# A nanobody against ThiS, side chain by side chain

The starting design, a nanobody (VHH), sat along a strand and a neighbouring helix of its target, the bacterial sulfur carrier protein ThiS. All structures and binding effects described here were predicted by a model, and none was measured.

Target sequence: MPTPLGRQCETMKVIIRNPRRQELEVHGRRRVADLLRELGLNPESHVVIRGDDLLTSDEWLQETDTVEVVSAISGGQG

Starting nanobody: AVQLQASGGGFVQPGGSLRLSCAASGFTDSINGMGWFRQAPGKEREFVSAIGGSGGSIYYADSVKGRFTISRDNSKNTVYLQMNSLRAEDTATYYCAANTRSGIVLTSDYDYWGQGTQVTVSS

This is the structural model for those sequences.
Amino acid sequence: MPTPLGRQCETMKVIIRNPRRQELEVHGRRRVADLLRELGLNPESHVVIRGDDLLTSDEWLQETDTVEVVSAISGGQG
Amino acid sequence: AVQLQASGGGFVQPGGSLRLSCAASGFTDSINGMGWFRQAPGKEREFVSAIGGSGGSIYYADSVKGRFTISRDNSKNTVYLQMNSLRAEDTATYYCAANTRSGIVLTSDYDYWGQGTQVTVSS
């Protein structure tokens, strides 16, 4: 039997918009600040969005989340 | 002198498999992250997968998820990329990279690079 849409189970999707759009599969829970540091992005100039929520740096990201990382200082979209 | 030796490339039909390996030597500091990037002719080098970082985490580009698996040797200085269900679009030179600082996804996060190994997927 094929997997019944198993993408909901185990890995975080992270979408980075700048400098250009990248989509990543990320394994393991971590805080917002830790994700940004691992990606080499400055937490003071980037924010993480989950759905409609802008997350603070000490919030936990779960392995089932889909989140978007955007520049907080840029005046344009990437 | 620091060296990264990548191997395991070759020619394979679509749907086939290859296993790349990358052995690091000559480092005096602890390696933080090791990863794979690839570059097709006329395109920019792109992230494929990496292991390590501050938490020892595993990352994949969405385009290879479910098909490629990165792993690290008990020695921690050799990484492997098991590539299954290969497609023509996976054809590229695959580069191993390592760093001794944070960051794991961007080309600019890596200070040490191997010479690459060619992967060609064609019927």
């Amino acid at each position: 039997m094929p997997t019944p849409l198993g993408r909901q189970c185990e890995t975080m999707k992270v979408i980075i918009r700048n400098p250009r759009r990248q989509e990543l599969e990320v394994h393991g829970r971590r805080r917002v600040a830790d994700l940004l540091r691992e990606l080499g992005l400055n937490p003071e100039s980037h924010v993480v969005i989950r759905g409609d929520d802008l997350l603070t740096s000490d919030e936990w990201l779960q392995e089932t989340d889909t989140v978007e990382v955007v520049s907080a200082i840029s005046g344009g979209q990437g | 002198a620091v060296q990264l030796q990548a191997s395991g490339g070759g020619f394979v039909q679509p749907g086939g498999s290859l296993r790349l390996s990358c052995a690091a030597s000559g480092f005096t500091d602890s390696i933080n992250g090791m990863g794979w990037f690839r570059q097709a002719p006329g395109k920019e080098r792109e992230f494929v997968s990496a292991i390590g970082g501050s938490g020892g985490s595993i990352y994949y580009a969405d385009s290879v998820k479910g098909r490629f698996t990165i792993s690290r040797d008990n020695s921690k200085n050799t990484v492997y990329l098991q590539m299954n269900s290969l497609r023509a679009e996976d054809t590229a030179t695959y580069y191993c990279a390592a760093n001794t600082r944070s960051g794991i996804v961007l080309t600019s996060d890596y200070d040490y690079w191997g010479q690459g190994t060619q992967v060609t997927v064609s019927s």

Numbering runs sequentially along each chain and follows no antibody scheme. The binder's Ile58, Tyr60 and Asp62 paired, backbone to backbone, with His27, Glu25 and Glu23 of the target strand. Beside them, the binder's Phe47, Tyr59 and Val105 covered a hydrophobic patch formed by target Leu24, Val26 and Leu39. Framework residue Glu44 added a salt bridge to target Arg20.

## CDR2 and CDR3 at the target helix

The first design carried p.Tyr59Gln in CDR2, where the tyrosine lay against target Val26 and Leu39 and hydrogen-bonded to Glu38. It was predicted to bind more weakly than the start. No reliable pose emerged, but glutamine, although able to hydrogen-bond, probably could not replace the ring's broad nonpolar surface.

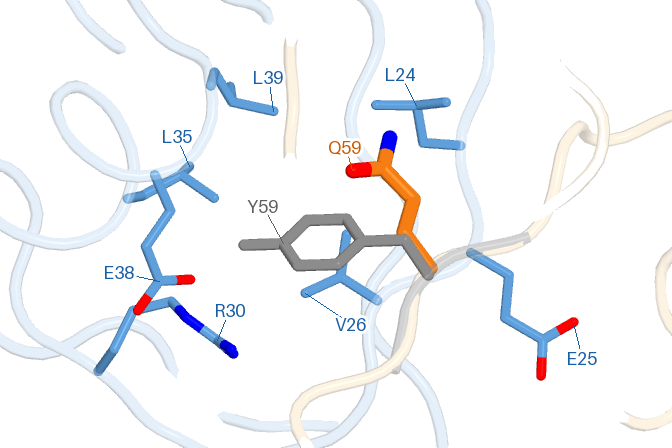
The p.Tyr59Gln variant laid onto the starting pose, with the old side chain gray, the new one orange, and target residues including Val26, Glu38 and Leu39 blue. Here and below, any dashes link polar atoms that lie close in one sampled model; only those that persist from model to model count as bonds in the text.

In CDR3, p.Gly103Tyr replaced a glycine that only grazed the target from Arg37 to Gly40. The modelled interface deteriorated, so the start remained the current lead. The variant could not be placed with confidence; a ring may not have fitted so near the end of the helix, or the loop may have needed glycine's backbone freedom.

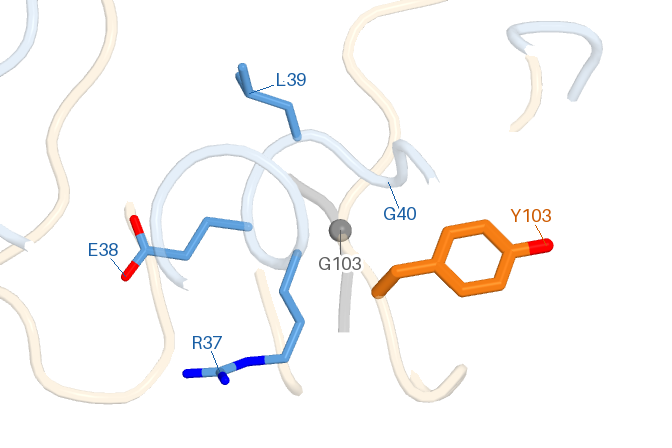
The p.Gly103Tyr replacement beside target Arg37, Glu38, Leu39 and Gly40.

Next door, p.Ile104Asp changed a residue whose backbone hydrogen-bonded to that of target Glu38. This design was predicted to bind worse, and its pose was uncertain. Aspartate could in principle make the same backbone bond, so I suspected the negative charge it brought near Glu38.

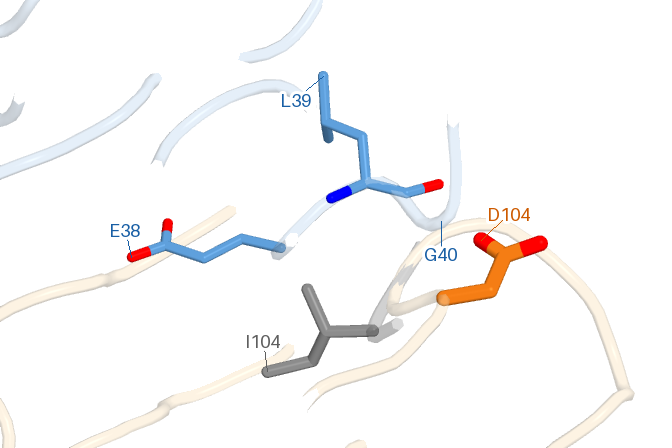
The p.Ile104Asp replacement with target Glu38, Leu39 and Gly40.

## CDR2, from the rim to the centre

With p.Gly55Tyr, a ring went into a CDR2 position that had no consistent contact with the target. The result was superior by the score and became the current lead. Tyr55 merely brushed target Asp34, while the binder's Tyr59 gained packing against target Leu24, so any benefit may have been indirect.

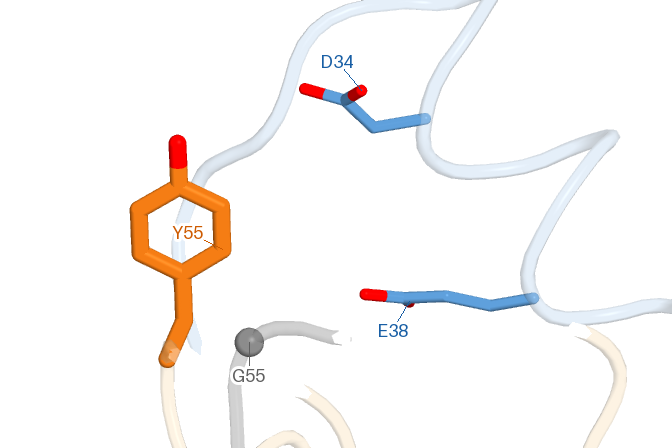
The p.Gly55Tyr replacement near target Asp34 and Glu38.

On that background, p.Tyr59Val removed a ring that now touched target Leu24, Val26, Leu35, Glu38 and Leu39, along with its hydrogen bond to Glu38. The replacement was predicted to impair binding. Valine kept Leu24 and Val26 on the strand but lost the helix contacts, apparently being too short to bridge the two.

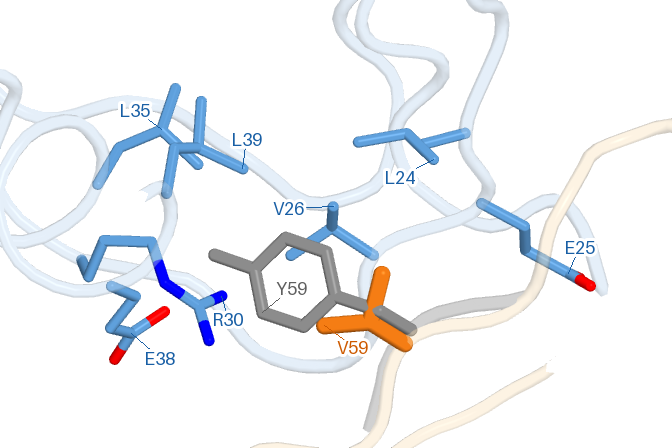
The p.Tyr59Val replacement among target Leu24, Val26, Leu35, Glu38 and Leu39.

The binder's Ser57 hydrogen-bonded to target Arg30 and Glu38, and p.Ser57Asn exchanged its hydroxyl for an amide. The design was inferior by the score. Asparagine kept both bonds and also packed against both partners, but Tyr59 lost its contact with target Leu24. The extra bulk may have nudged the loop out of its preferred seat.

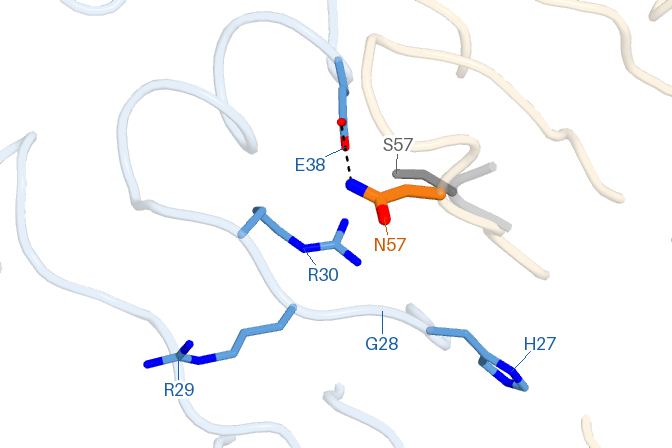
The p.Ser57Asn replacement with target His27 through Arg30, and Glu38.

Then p.Tyr55Ser took away the ring that skimmed target Asp34. Predicted binding was essentially unchanged, and the current lead kept Tyr55. Serine made no lasting contact, and the packing of binder Tyr59 against target Leu24 disappeared, which suggested that neither this contact nor the ring at position 55 counted for much.

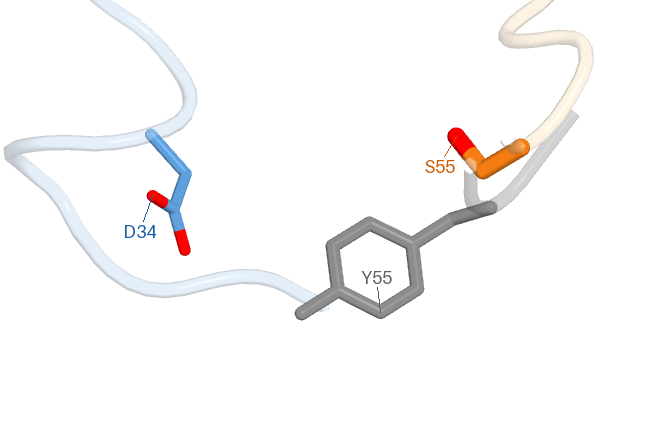
The p.Tyr55Ser replacement next to target Asp34.

In p.Tyr59Leu, an aliphatic side chain replaced the tyrosine that spanned the hydrophobic patch and bonded to target Glu38. Weaker binding was predicted, with no dependable pose. Hydrophobicity alone seemed insufficient here, since leucine lacks both the flat ring and the hydroxyl.

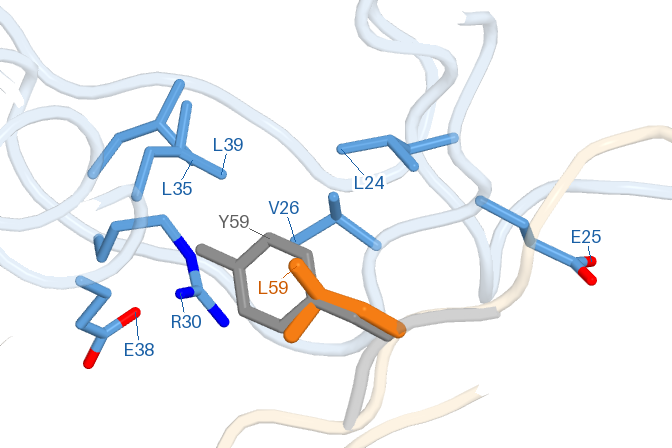
The p.Tyr59Leu replacement facing target Leu24, Val26, Leu35, Glu38 and Leu39.

## CDR3 over the hydrophobic patch

The binder's Val105 rested on target Leu24 and Leu39, and p.Val105Met lengthened it. This design was predicted to bind far worse than the current lead. Its placement was unresolved, but a long, flexible side chain could plausibly have crowded a space that valine already filled.

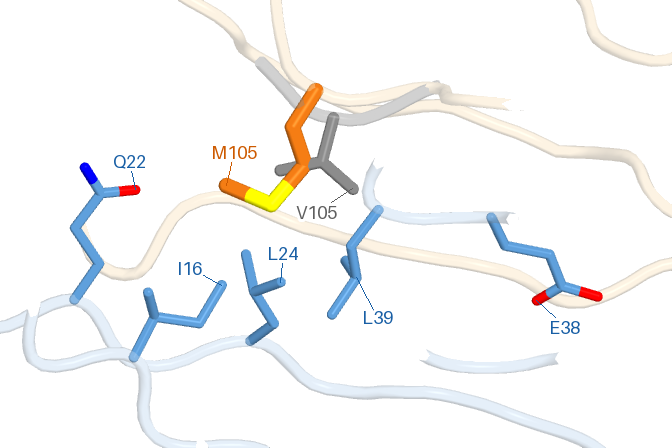
The p.Val105Met replacement with target Ile16, Gln22, Leu24 and Leu39.

At the same contact with the two target leucines, p.Val105Leu added a carbon and moved the branch point outward. The modelled interface deteriorated. Again there was no trustworthy pose to inspect, and either size or shape could have been responsible.

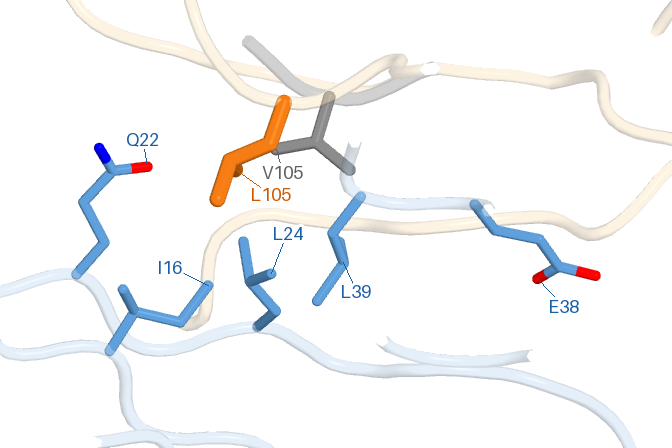
The p.Val105Leu replacement near target Ile16, Gln22, Leu24 and Leu39.

With p.Val105Ile, the side chain facing those leucines kept valine's branching and grew by one carbon. It too was predicted to bind more weakly. Isoleucine still lay against target Leu24 and Leu39 but found no new partner. Taken together, the replacements pointed to a site with little spare room, and Val105 stayed.

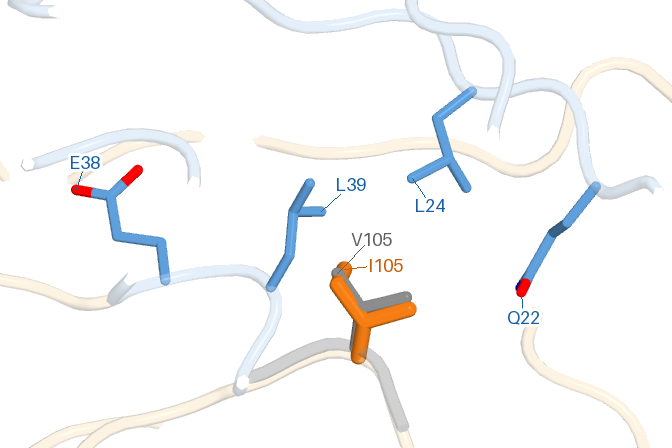
The p.Val105Ile replacement with target Gln22, Leu24, Glu38 and Leu39.

## Along the target strand and its flanks

In CDR2, p.Ile58Leu altered a residue that both packed against target His27 and paired with its backbone. Although the side chains are isomers, the replacement was predicted to impair binding severely. No convincing pose was obtained. Isoleucine branches next to the backbone and favors an extended conformation, which may have supported the strand pairing.

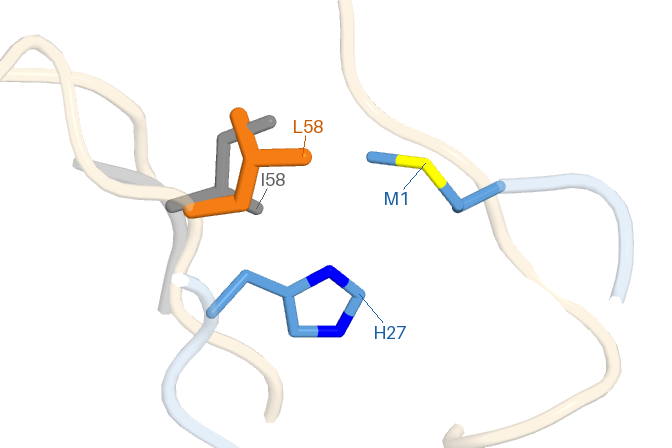
The p.Ile58Leu replacement beside target Met1 and His27.

In CDR3, p.Leu106Gln altered a residue in only glancing contact with target Gln22, Leu39, Gly40 and Leu41. The design was predicted to bind more tightly and became the current lead, now carrying Tyr55 and Gln106. The glutamine hydrogen-bonded to target Gln22, probably a better use of this position than a loosely packed hydrophobic group.

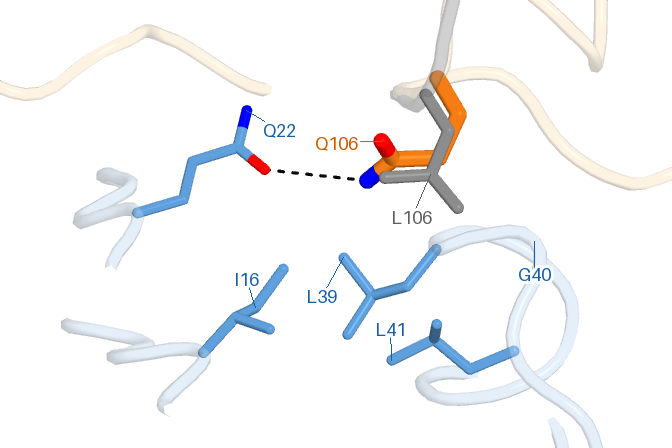
The p.Leu106Gln replacement with target Gln22, Leu39, Gly40 and Leu41.

From there, p.Ser57Asp put a charge where serine bonded to target Arg30 and Glu38. The modelled interface deteriorated sharply, and the pose became uncertain. Aspartate might suit the arginine, but it would likely repel Glu38, to which it could not ordinarily donate a hydrogen bond.

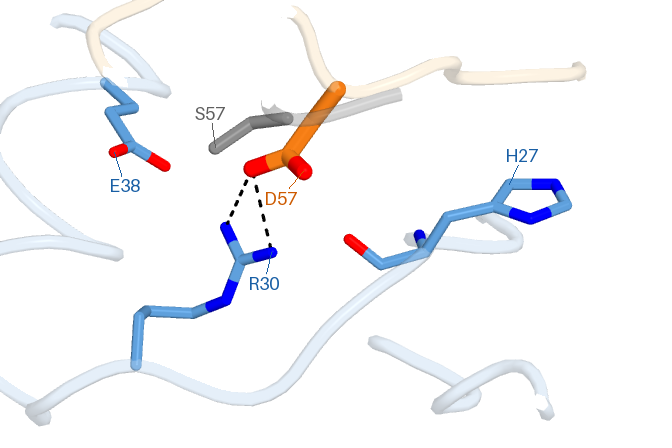
The p.Ser57Asp replacement near target His27, Arg30 and Glu38.

Another design, p.Ile58Tyr, set an aromatic ring in place of the isoleucine lying against target His27. It was far inferior by the score. Both the backbone bond and the packing with His27 survived, so the contacts did not explain the loss. A need for isoleucine's particular shape would fit both this result and the leucine one.

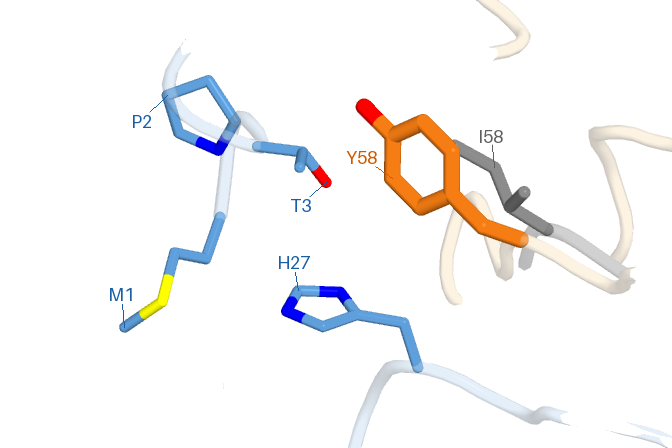
The p.Ile58Tyr replacement with target Met1, Pro2, Thr3 and His27.

With p.Gln106His, an imidazole replaced the amide that bonded to target Gln22. Binding was predicted to be much weaker. Histidine bonded to the backbone of target Leu39 instead, suggesting that glutamine's reach and partner mattered more than polarity as such.

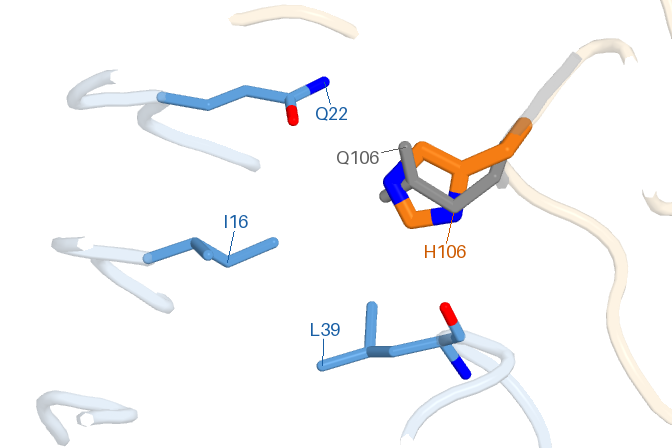
The p.Gln106His replacement among target Ile16, Gln22 and Leu39.

## The helix-facing side of CDR2

In the current lead, Tyr59 contacted target Val26, Leu35, Glu38 and Leu39 and hydrogen-bonded to Arg30 and Glu38; p.Tyr59Ala made it a methyl group. The design was predicted to bind far worse and gave no reliable pose. Alanine presumably supplied neither the packing nor the polar bonds, consistent with every other replacement here falling short of tyrosine.

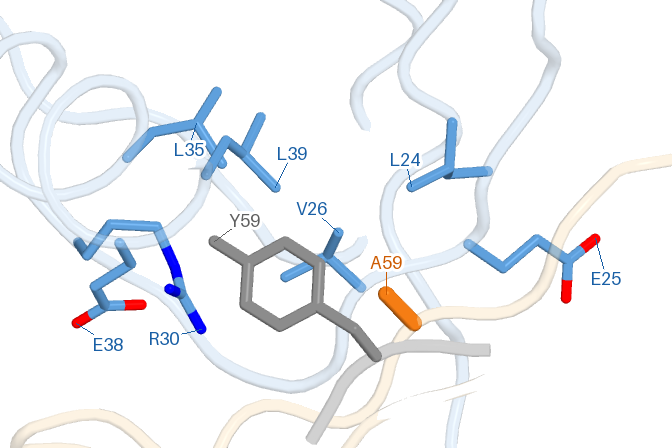
The p.Tyr59Ala replacement with target Val26, Arg30, Leu35, Glu38 and Leu39.

The binder's Tyr55 by now packed against target Asp34 and hydrogen-bonded to it; p.Tyr55Gly returned it to glycine. The modelled interface improved, and this design became the current lead. Gly55 had no stable target contact. The backbone bond to target Glu38 passed from binder Ile104 to Gly103, and both Tyr59 and Ile104 stopped packing against that glutamate. The binder may have settled differently on the helix, though the contacts did not clearly explain the gain. Tyrosine had ranked above glycine alongside Leu106, and the order reversed alongside Gln106.

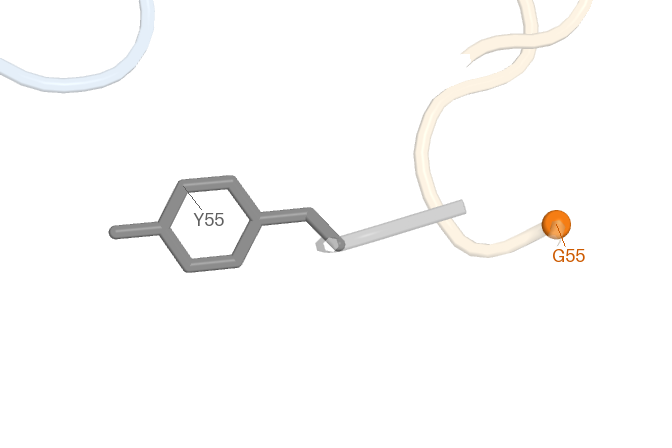
The p.Tyr55Gly replacement with the two binders superimposed and no target residue near enough to be drawn.

## The interface as a whole

That last design was the best of the series and was predicted to bind far better than the start, with moderate confidence in the modelled interface. Because position 55 had reverted, p.Leu106Gln was its only difference from the starting sequence.

Final nanobody: AVQLQASGGGFVQPGGSLRLSCAASGFTDSINGMGWFRQAPGKEREFVSAIGGSGGSIYYADSVKGRFTISRDNSKNTVYLQMNSLRAEDTATYYCAANTRSGIVQTSDYDYWGQGTQVTVSS

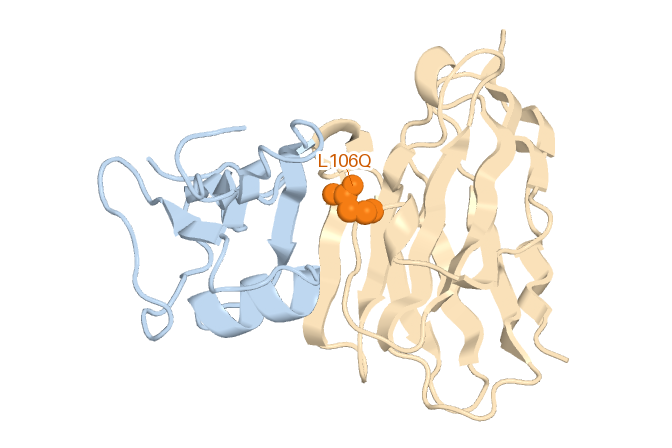
The final complex, with ThiS pale blue, the nanobody pale orange and the side chain from p.Leu106Gln as orange spheres.

The predictions favored a binder that paired with the target strand through the backbones of Ile58, Tyr60 and Asp62 and covered the adjacent hydrophobic patch with Phe47, Tyr59 and Val105. The framework contacts, including the Glu44 salt bridge, were present in both the starting and final designs but were never varied. Among the binder positions tested, the preferences were for tyrosine at 59 to span strand and helix and bond to target Glu38, compact valine at 105, and isoleucine at 58. Around that core they were for a small, neutral serine at 57, glycine at 103, and glutamine at 106 to reach target Gln22.

The predictions disfavored acidic side chains near target Glu38, extra bulk at binder positions 57, 103 and 105, and loss of the Tyr59 ring. Even conservative hydrophobic exchanges at 58 and 105 carried a predicted cost. Position 55, on the rim, showed no fixed preference and had to be judged against the rest of the sequence.